Nanobody designs against the Dubosiella CXXX repeat peptide modification system protein

Target sequence: MNIEYALSDEDLEFIKNVFEKKLALEALIKSEGISANLMKDLISTYSQINAEYTNWWSKKIKELNLENSNYELQVDFENKRIVNI

Starting nanobody, numbered sequentially along the chain: EVQLVESGGGLVQPGGSLRLSCAASGSISDNIPVAWYRQAPGKGRELVAGIVPGDLTIYADSVKGRFTISRDNAKNTLYLQMNSLRPEDTAVYYCAFWLDDYSNGITLRYWGQGTLVTVSS

Here is the predicted structure of the unmutated complex.
Amino acid sequence: MNIEYALSDEDLEFIKNVFEKKLALEALIKSEGISANLMKDLISTYSQINAEYTNWWSKKIKELNLENSNYELQVDFENKRIVNI
Amino acid sequence: EVQLVESGGGLVQPGGSLRLSCAASGSISDNIPVAWYRQAPGKGRELVAGIVPGDLTIYADSVKGRFTISRDNAKNTLYLQMNSLRPEDTAVYYCAFWLDDYSNGITLRYWGQGTLVTVSS
Repeated sequence: MNIEYALSDEDLEFIKNVFEKKLALEALIKSEGISANLMKDLISTYSQINAEYTNWWSKKIKELNLENSNYELQVDFENKRIVNI
Repeated sequence: EVQLVESGGGLVQPGGSLRLSCAASGSISDNIPVAWYRQAPGKGRELVAGIVPGDLTIYADSVKGRFTISRDNAKNTLYLQMNSLRPEDTAVYYCAFWLDDYSNGITLRYWGQGTLVTVSS
């Protein structure tokens, strides 16, 4: 079964912003030359951003009634929708 | 290919200020991090300050409150304002950005040539 769920502009902007922050923080955390204290700050910030990402998906999975499914979902930013892989 | 050119280094007395600039010759995407690193004599490079998407800034504890990172997207330039300089800030300062290689999913970091900052009485 194909899943296609249109996202509002507000939802799309939110998840795009969170996803971009998530990727950027991952790149910094993987880099070298980071002191132990700075790494703690980066990981704390990343945990907050990752929680926002996970919470958004949890809400969308509930809205789609897919809590008990095995679908792999992603955001299609070009077509502004959630789709299954 | 992107080239980075740092400038603004020099000799300054403790308590003084310098503003470093990093001009990029190629396109720098708004969705990747940009940063300043430094390398003091006999030490490895360390991250000093960074910007991530949404203008989120990070700083090493040693420079918080004294250094400010910023960028000017119109000029494709990254800045580091350094105030209340201390002798332990003496280092070669490098700007850095990451290249997001969609083909490999590997983010490669590029450095400029560096600009020397010496804080000495």

All structures and binding effects described here were computed rather than measured, and they may be mistaken.

Candidate 1. Substituting I to P at position 58, in the binder's CDR2, made predicted binding stronger. I58 had rested against target L38 and L42, whereas proline kept only L42. Elsewhere, binder R45 gained a salt bridge with target E32, and target L28 exchanged binder P33 for binder L47 as a partner. The compact, rigid ring may have helped the neighboring framework settle. This became the parent sequence.

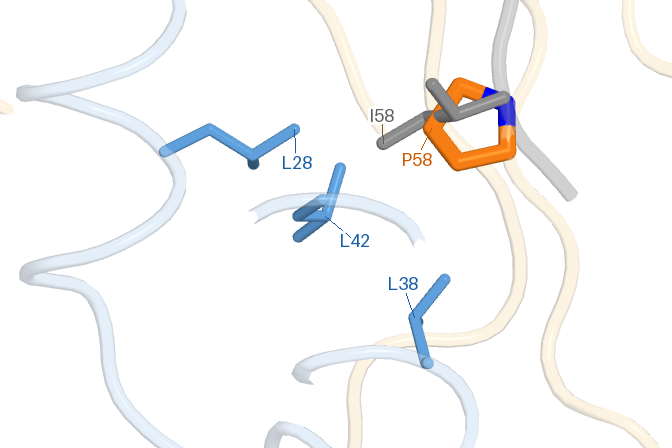
I to P at position 58 near target L28, L38 and L42, with the old side chain gray, the new one orange and target residues blue. Here and below, any dashes link polar atoms that lie close in one sampled model; a bond that most other predictions lack is treated as absent in the text.

Candidate 2. With V to F at position 52 and P to F at position 58, predicted binding was much weaker. These CDR2 residues had touched target L25 and L42, respectively, but the new complex could not be placed reliably. The aromatic rings may have crowded the target helices, though neither was tested alone.

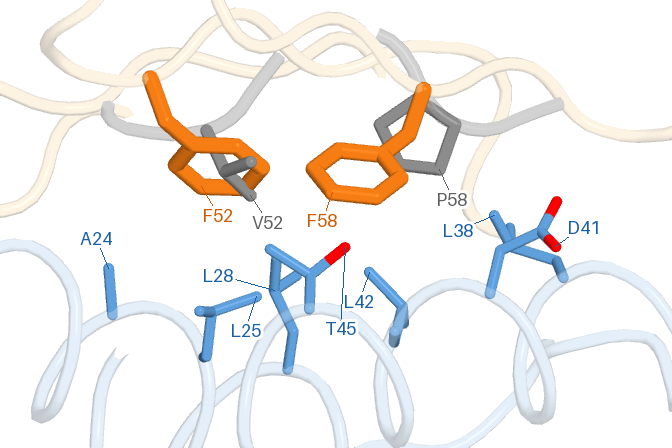
V to F at position 52 and P to F at position 58, near target L25, L28, L38 and L42.

Candidate 3. Changing P to K at position 53 in CDR2 left predicted binding about the same. Proline had contacted target A24, while lysine lay along target N17, E20 and K21 and formed a salt bridge with E20. Binder L56 also met target T45. These gains may have been offset by binder Y37 losing a hydrogen bond to the target E32 backbone and binder L47 leaving target L28. The parent sequence was retained.

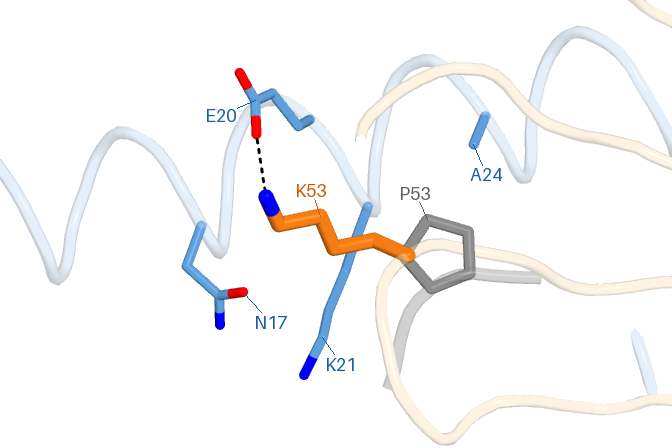
P to K at position 53, near target N17, E20, K21 and A24.

Candidate 4. The CDR2 substitution G to V at position 54 gave weaker predicted binding. Glycine had only grazed target K21, and with valine the model found no dependable binding arrangement. The loop may have needed glycine's small size or backbone freedom.

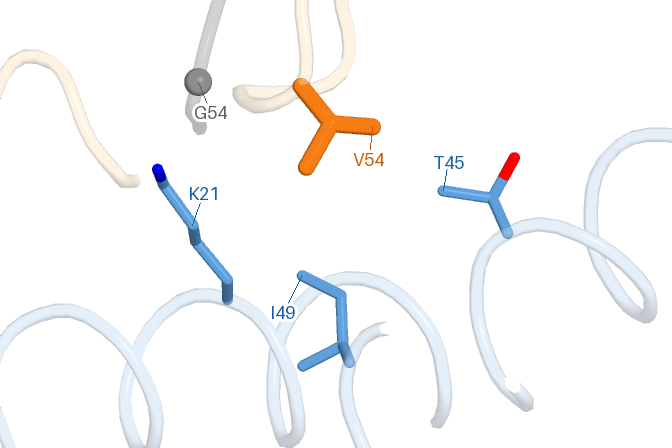
G to V at position 54, near target K21, T45 and I49.

Candidate 5. Combining P to K at position 53 with L to I at position 56 produced stronger predicted binding. K53 again traded target A24 for N17, K21 and a salt bridge with E20. Where L56 had just brushed target T45, I56 nestled against target K21, L25 and T45. Binder D55 gained a salt bridge with target K21, while binder R45 lost its own with target E32. Since K53 alone had been neutral, isoleucine appeared to make the difference in this background, perhaps by branching closer to the backbone. Both substitutions entered the parent sequence.

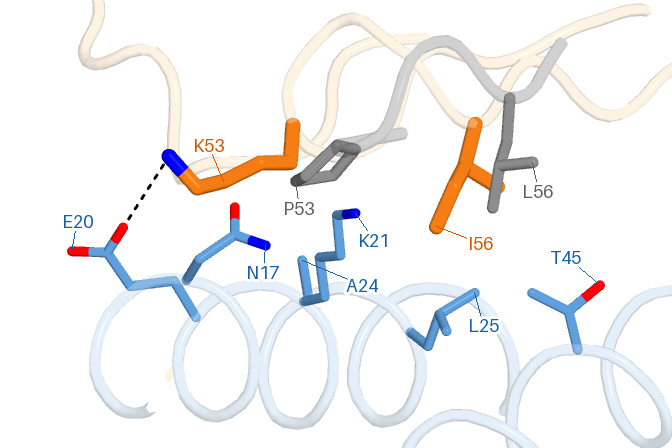
P to K at position 53 and L to I at position 56, near target N17, E20, K21, L25 and T45.

Candidate 6. In CDR3, W to Y at position 98 and D to R at position 100 together weakened predicted binding. Tyrosine kept tryptophan's contact with target L28 and added A27. Arginine reached target L23, whereas aspartate had had no consistent partner. However, binder L47, I56 and I106 separated from target L28, L25 and L23, respectively, and that loss of hydrophobic contact may have outweighed the additions.

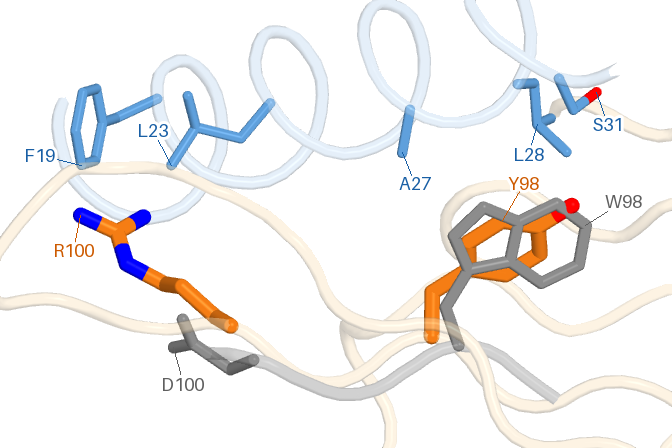
W to Y at position 98 and D to R at position 100, near target L23, A27 and L28.

Candidate 7. After I to L at position 56 and P to E at position 58, predicted binding was weaker. Leucine kept target K21 and T45 but no longer reached L25. Glutamate retained proline's contact with target L42 and added a hydrogen bond to T45. Undoing the earlier gain at position 56 was a plausible cause, as was placing an acid near target D41, but the two effects could not be separated.

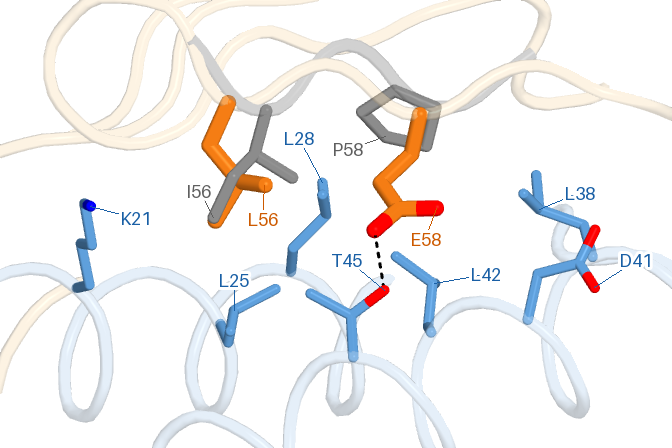
I to L at position 56 and P to E at position 58, near target K21, L25, D41, L42 and T45.

Candidate 8. Pairing K to W at position 53 with W to I at position 98 led to much weaker predicted binding. W53 still lay against target N17, E20 and K21 but could not form lysine's salt bridge, and I98 kept target L28 with a smaller side chain. The binder shifted on the target, breaking binder N31's contact with target E20 and binder I106's with target A27. Either substitution might have unsettled the fit.

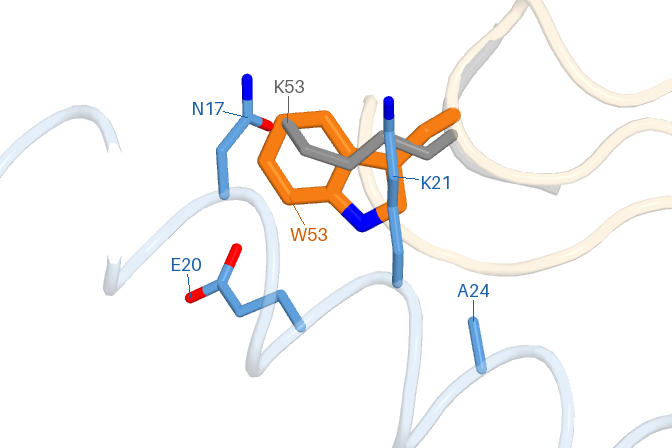
K to W at position 53, near target N17, E20, K21 and A24.

Candidate 9. With N to F at position 31 in CDR1 and P to L at position 58, predicted binding was essentially unchanged. Phenylalanine gave up asparagine's contact with target E20, and leucine met target L42 as proline had. Binder P33 regained target L28, while binder L47, I56 and I106 lost target L28, L25 and L23, respectively. The contact changes did not explain the even result, and the parent sequence stayed in place.

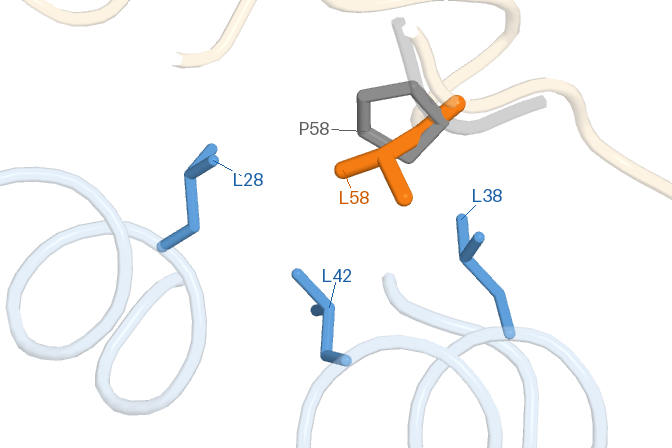
P to L at position 58, near target L28, L38 and L42.

Candidate 10. The CDR3 substitutions D to R at position 100 and G to S at position 105 strengthened predicted binding. Aspartate had made no lasting contact, but arginine now formed a salt bridge with target E20, which it had not done alongside Y98 in candidate 6. Position 105 stayed off the target before and after. Binder P33, E46 and W98 gained target L28, G33 and A27, respectively. Binder L47 lost target L28, binder I56 lost target L25, and the bridge from binder D55 to target K21 disappeared. The charge reversal plausibly suited this acidic patch, although serine could have helped by shaping the loop. Both were carried into the parent sequence.

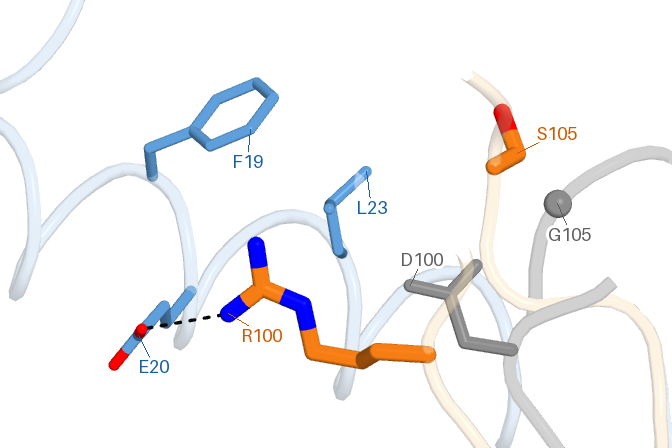
D to R at position 100 and G to S at position 105, with target F19, E20 and L23.

Candidate 11. Changing W to Y at position 98 and N to G at position 104 left predicted binding much weaker. Tyrosine preserved the contacts with target A27 and L28 and added a hydrogen bond to S31, while neither residue at position 104 engaged the target. Binder P33 lost target L28 and binder K53 loosened against target E20, despite gains at binder D55, I56 and I106. The smaller ring or a more flexible CDR3 may have been responsible.

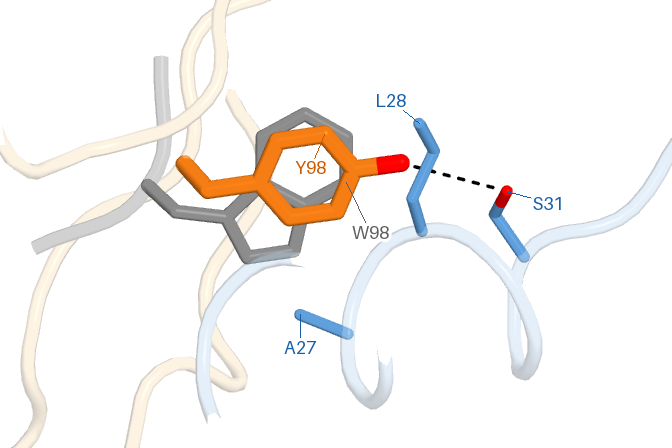
W to Y at position 98, near target A27, L28 and S31.

Candidate 12. Substituting S to L at position 103 and T to V at position 107 resulted in weaker predicted binding. Neither CDR3 position held a steady contact before or after, so the contacts offered no explanation. The substitutions added hydrophobic surface without finding it a partner.

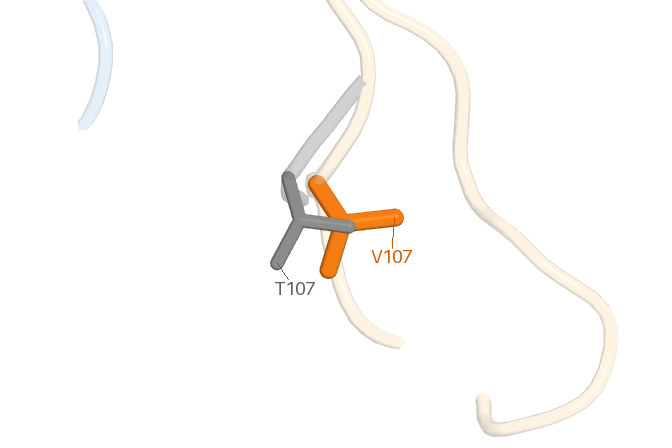
T to V at position 107, with no target residue close enough to be drawn.

Candidate 13. When I to N at position 32 in CDR1 accompanied R to S at position 109 in CDR3, predicted binding became much weaker. I32 had leaned on target E20 and A24, and R109 had formed a salt bridge with target E32. The short polar replacements kept none of this. Binder P33, E46 and W98 also lost the contacts gained in candidate 10, though binder I106 reached target A27. Removing both a hydrophobic contact and a charge pair probably loosened the wider interface.

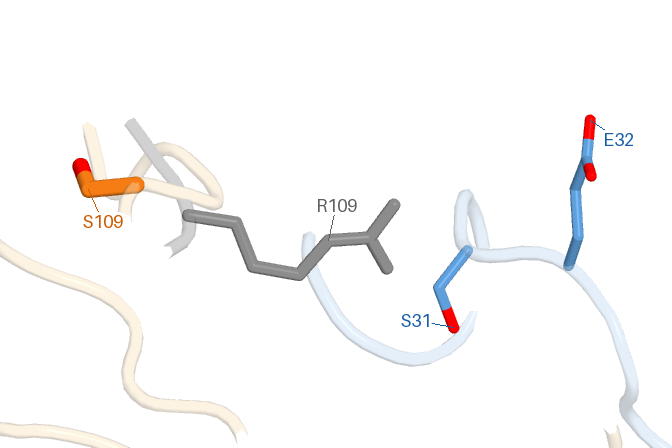
R to S at position 109, near target S31 and E32.

Candidate 14. The combination of A to F at position 35 in CDR1 and R to N at position 109 gave far weaker predicted binding. Phenylalanine pressed against target L28, which alanine had scarcely reached, but asparagine lost the salt bridge with target E32. Binder P33 and V52 parted from target L28 and L25, and binder Y37 lost its hydrogen bond to target S31. The ring may have displaced its neighbors, compounding the missing charge.

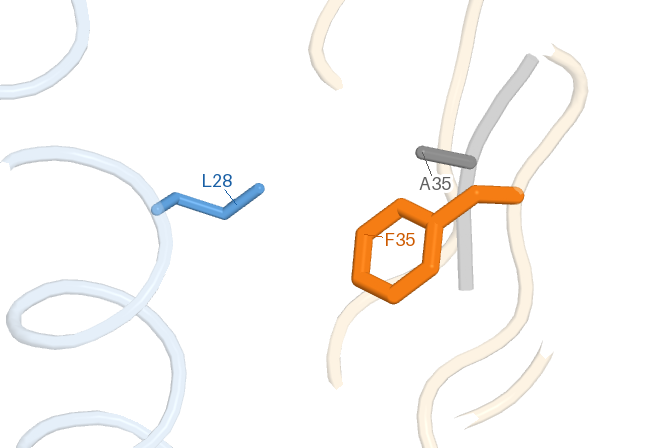
A to F at position 35, near target L28.

Candidate 15. With I to D at position 56 and P to H at position 58, predicted binding held roughly steady. Aspartate lost isoleucine's contact with target K21 and only skimmed T45. Histidine kept target L42, added T45 and hydrogen-bonded to D41. Binder K64 lost its salt bridge with target D41, but an unfavorable close approach of binder D61 to that same acid also disappeared. Gains and losses may have balanced, and the parent sequence was kept.

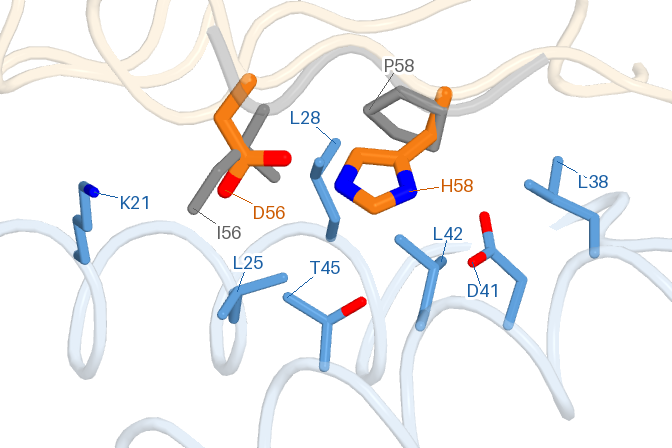
I to D at position 56 and P to H at position 58, near target K21, D41, L42 and T45.

Candidate 16. Making I to L at position 32 and W to F at position 98 yielded weaker predicted binding. Leucine kept target A24 but exchanged E20 for L23, and phenylalanine contacted target A27 and L28 as tryptophan had. Such similar contacts explained little, although side-chain shape or ring size may have mattered.

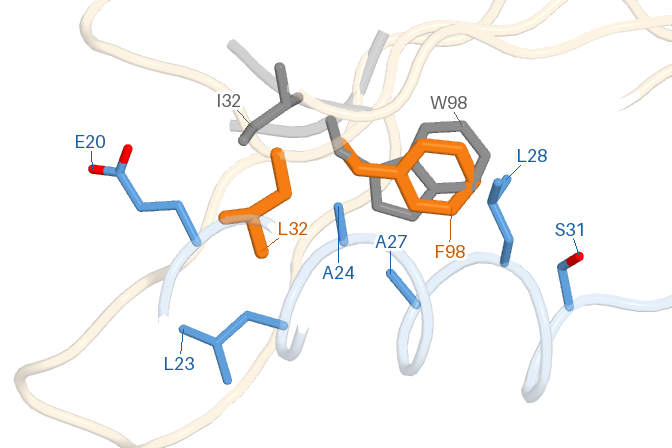
I to L at position 32 and W to F at position 98, near target E20, L23, A24, A27 and L28.

Candidate 17. In CDR1, I to Q at position 32 and P to W at position 33 made predicted binding much weaker. Glutamine hydrogen-bonded to target E20 but left A24. Proline had spanned target A24, A27 and L28, whereas tryptophan touched only A24. Binder V52 and W98 lost target L25 and L28, respectively. Binder Y102 found target K16 and E20, and binder D61 moved clear of target D41, but these changes apparently could not replace the central hydrophobic fit.

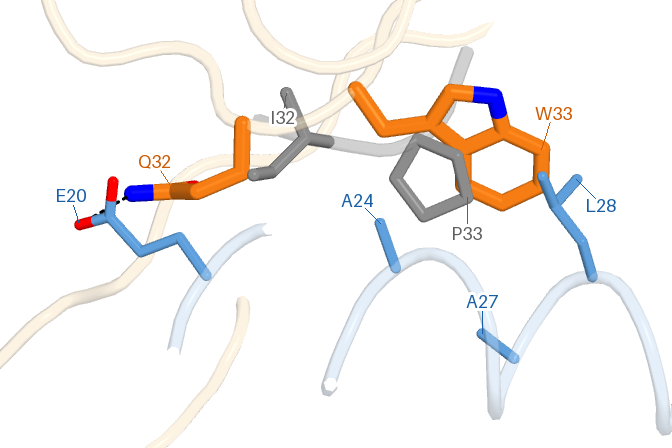
I to Q at position 32 and P to W at position 33, near target E20, A24, A27 and L28.

Candidate 18. With V to I at position 52 in CDR2 and I to M at position 106 in CDR3, predicted binding was weaker. I52 added target L28 to valine's K21, A24 and L25, and M106 added target A24 to isoleucine's L23. Binder D55 regained its salt bridge with target K21, while binder K53 loosened against target E20. The contacts gave no clear cause, though the longer side chains may have crowded an already filled site.

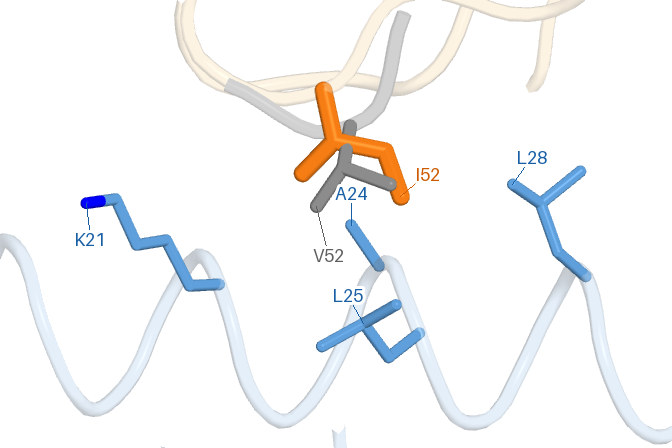
V to I at position 52, near target K21, A24, L25 and L28.

The best design overall was candidate 10, which carried K53, I56, P58, R100 and S105. Its predicted binding was much stronger than that of the starting nanobody, and its modelled interface was moderately confident.

Final sequence: EVQLVESGGGLVQPGGSLRLSCAASGSISDNIPVAWYRQAPGKGRELVAGIVKGDITPYADSVKGRFTISRDNAKNTLYLQMNSLRPEDTAVYYCAFWLRDYSNSITLRYWGQGTLVTVSS

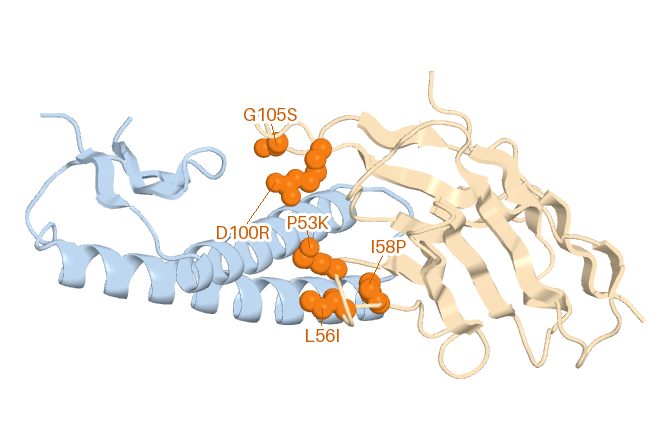
The whole final complex, with the target pale blue, the binder pale orange and side chains that differ from the start shown as orange spheres.

The predictions favored a close hydrophobic fit along the target helix bearing L23, A24, L25, A27 and L28, supplied by binder I32, P33, V52, W98 and I106. Positive side chains suited the flanking acids: binder K53 and R100 at target E20, R109 at target E32, and K64 at target D41. In the framework, binder Y37 hydrogen-bonded to target S31 and binder D61 to target N37, while binder L47 covered target I34 and L38 and made a backbone hydrogen bond with target G33. Near target L42 and T45, the predictions favored binder I56 and P58, although L58 and the D56/H58 pair were tolerated in the combinations tried.

The predictions argued against replacing binder G54 with valine, enlarging positions 33, 35 or 52, shrinking W98, replacing I32, removing the charge at position 109, or adding hydrophobic CDR3 residues that had no partner. Apart from position 54, these warnings came from paired substitutions, so individual effects remained uncertain.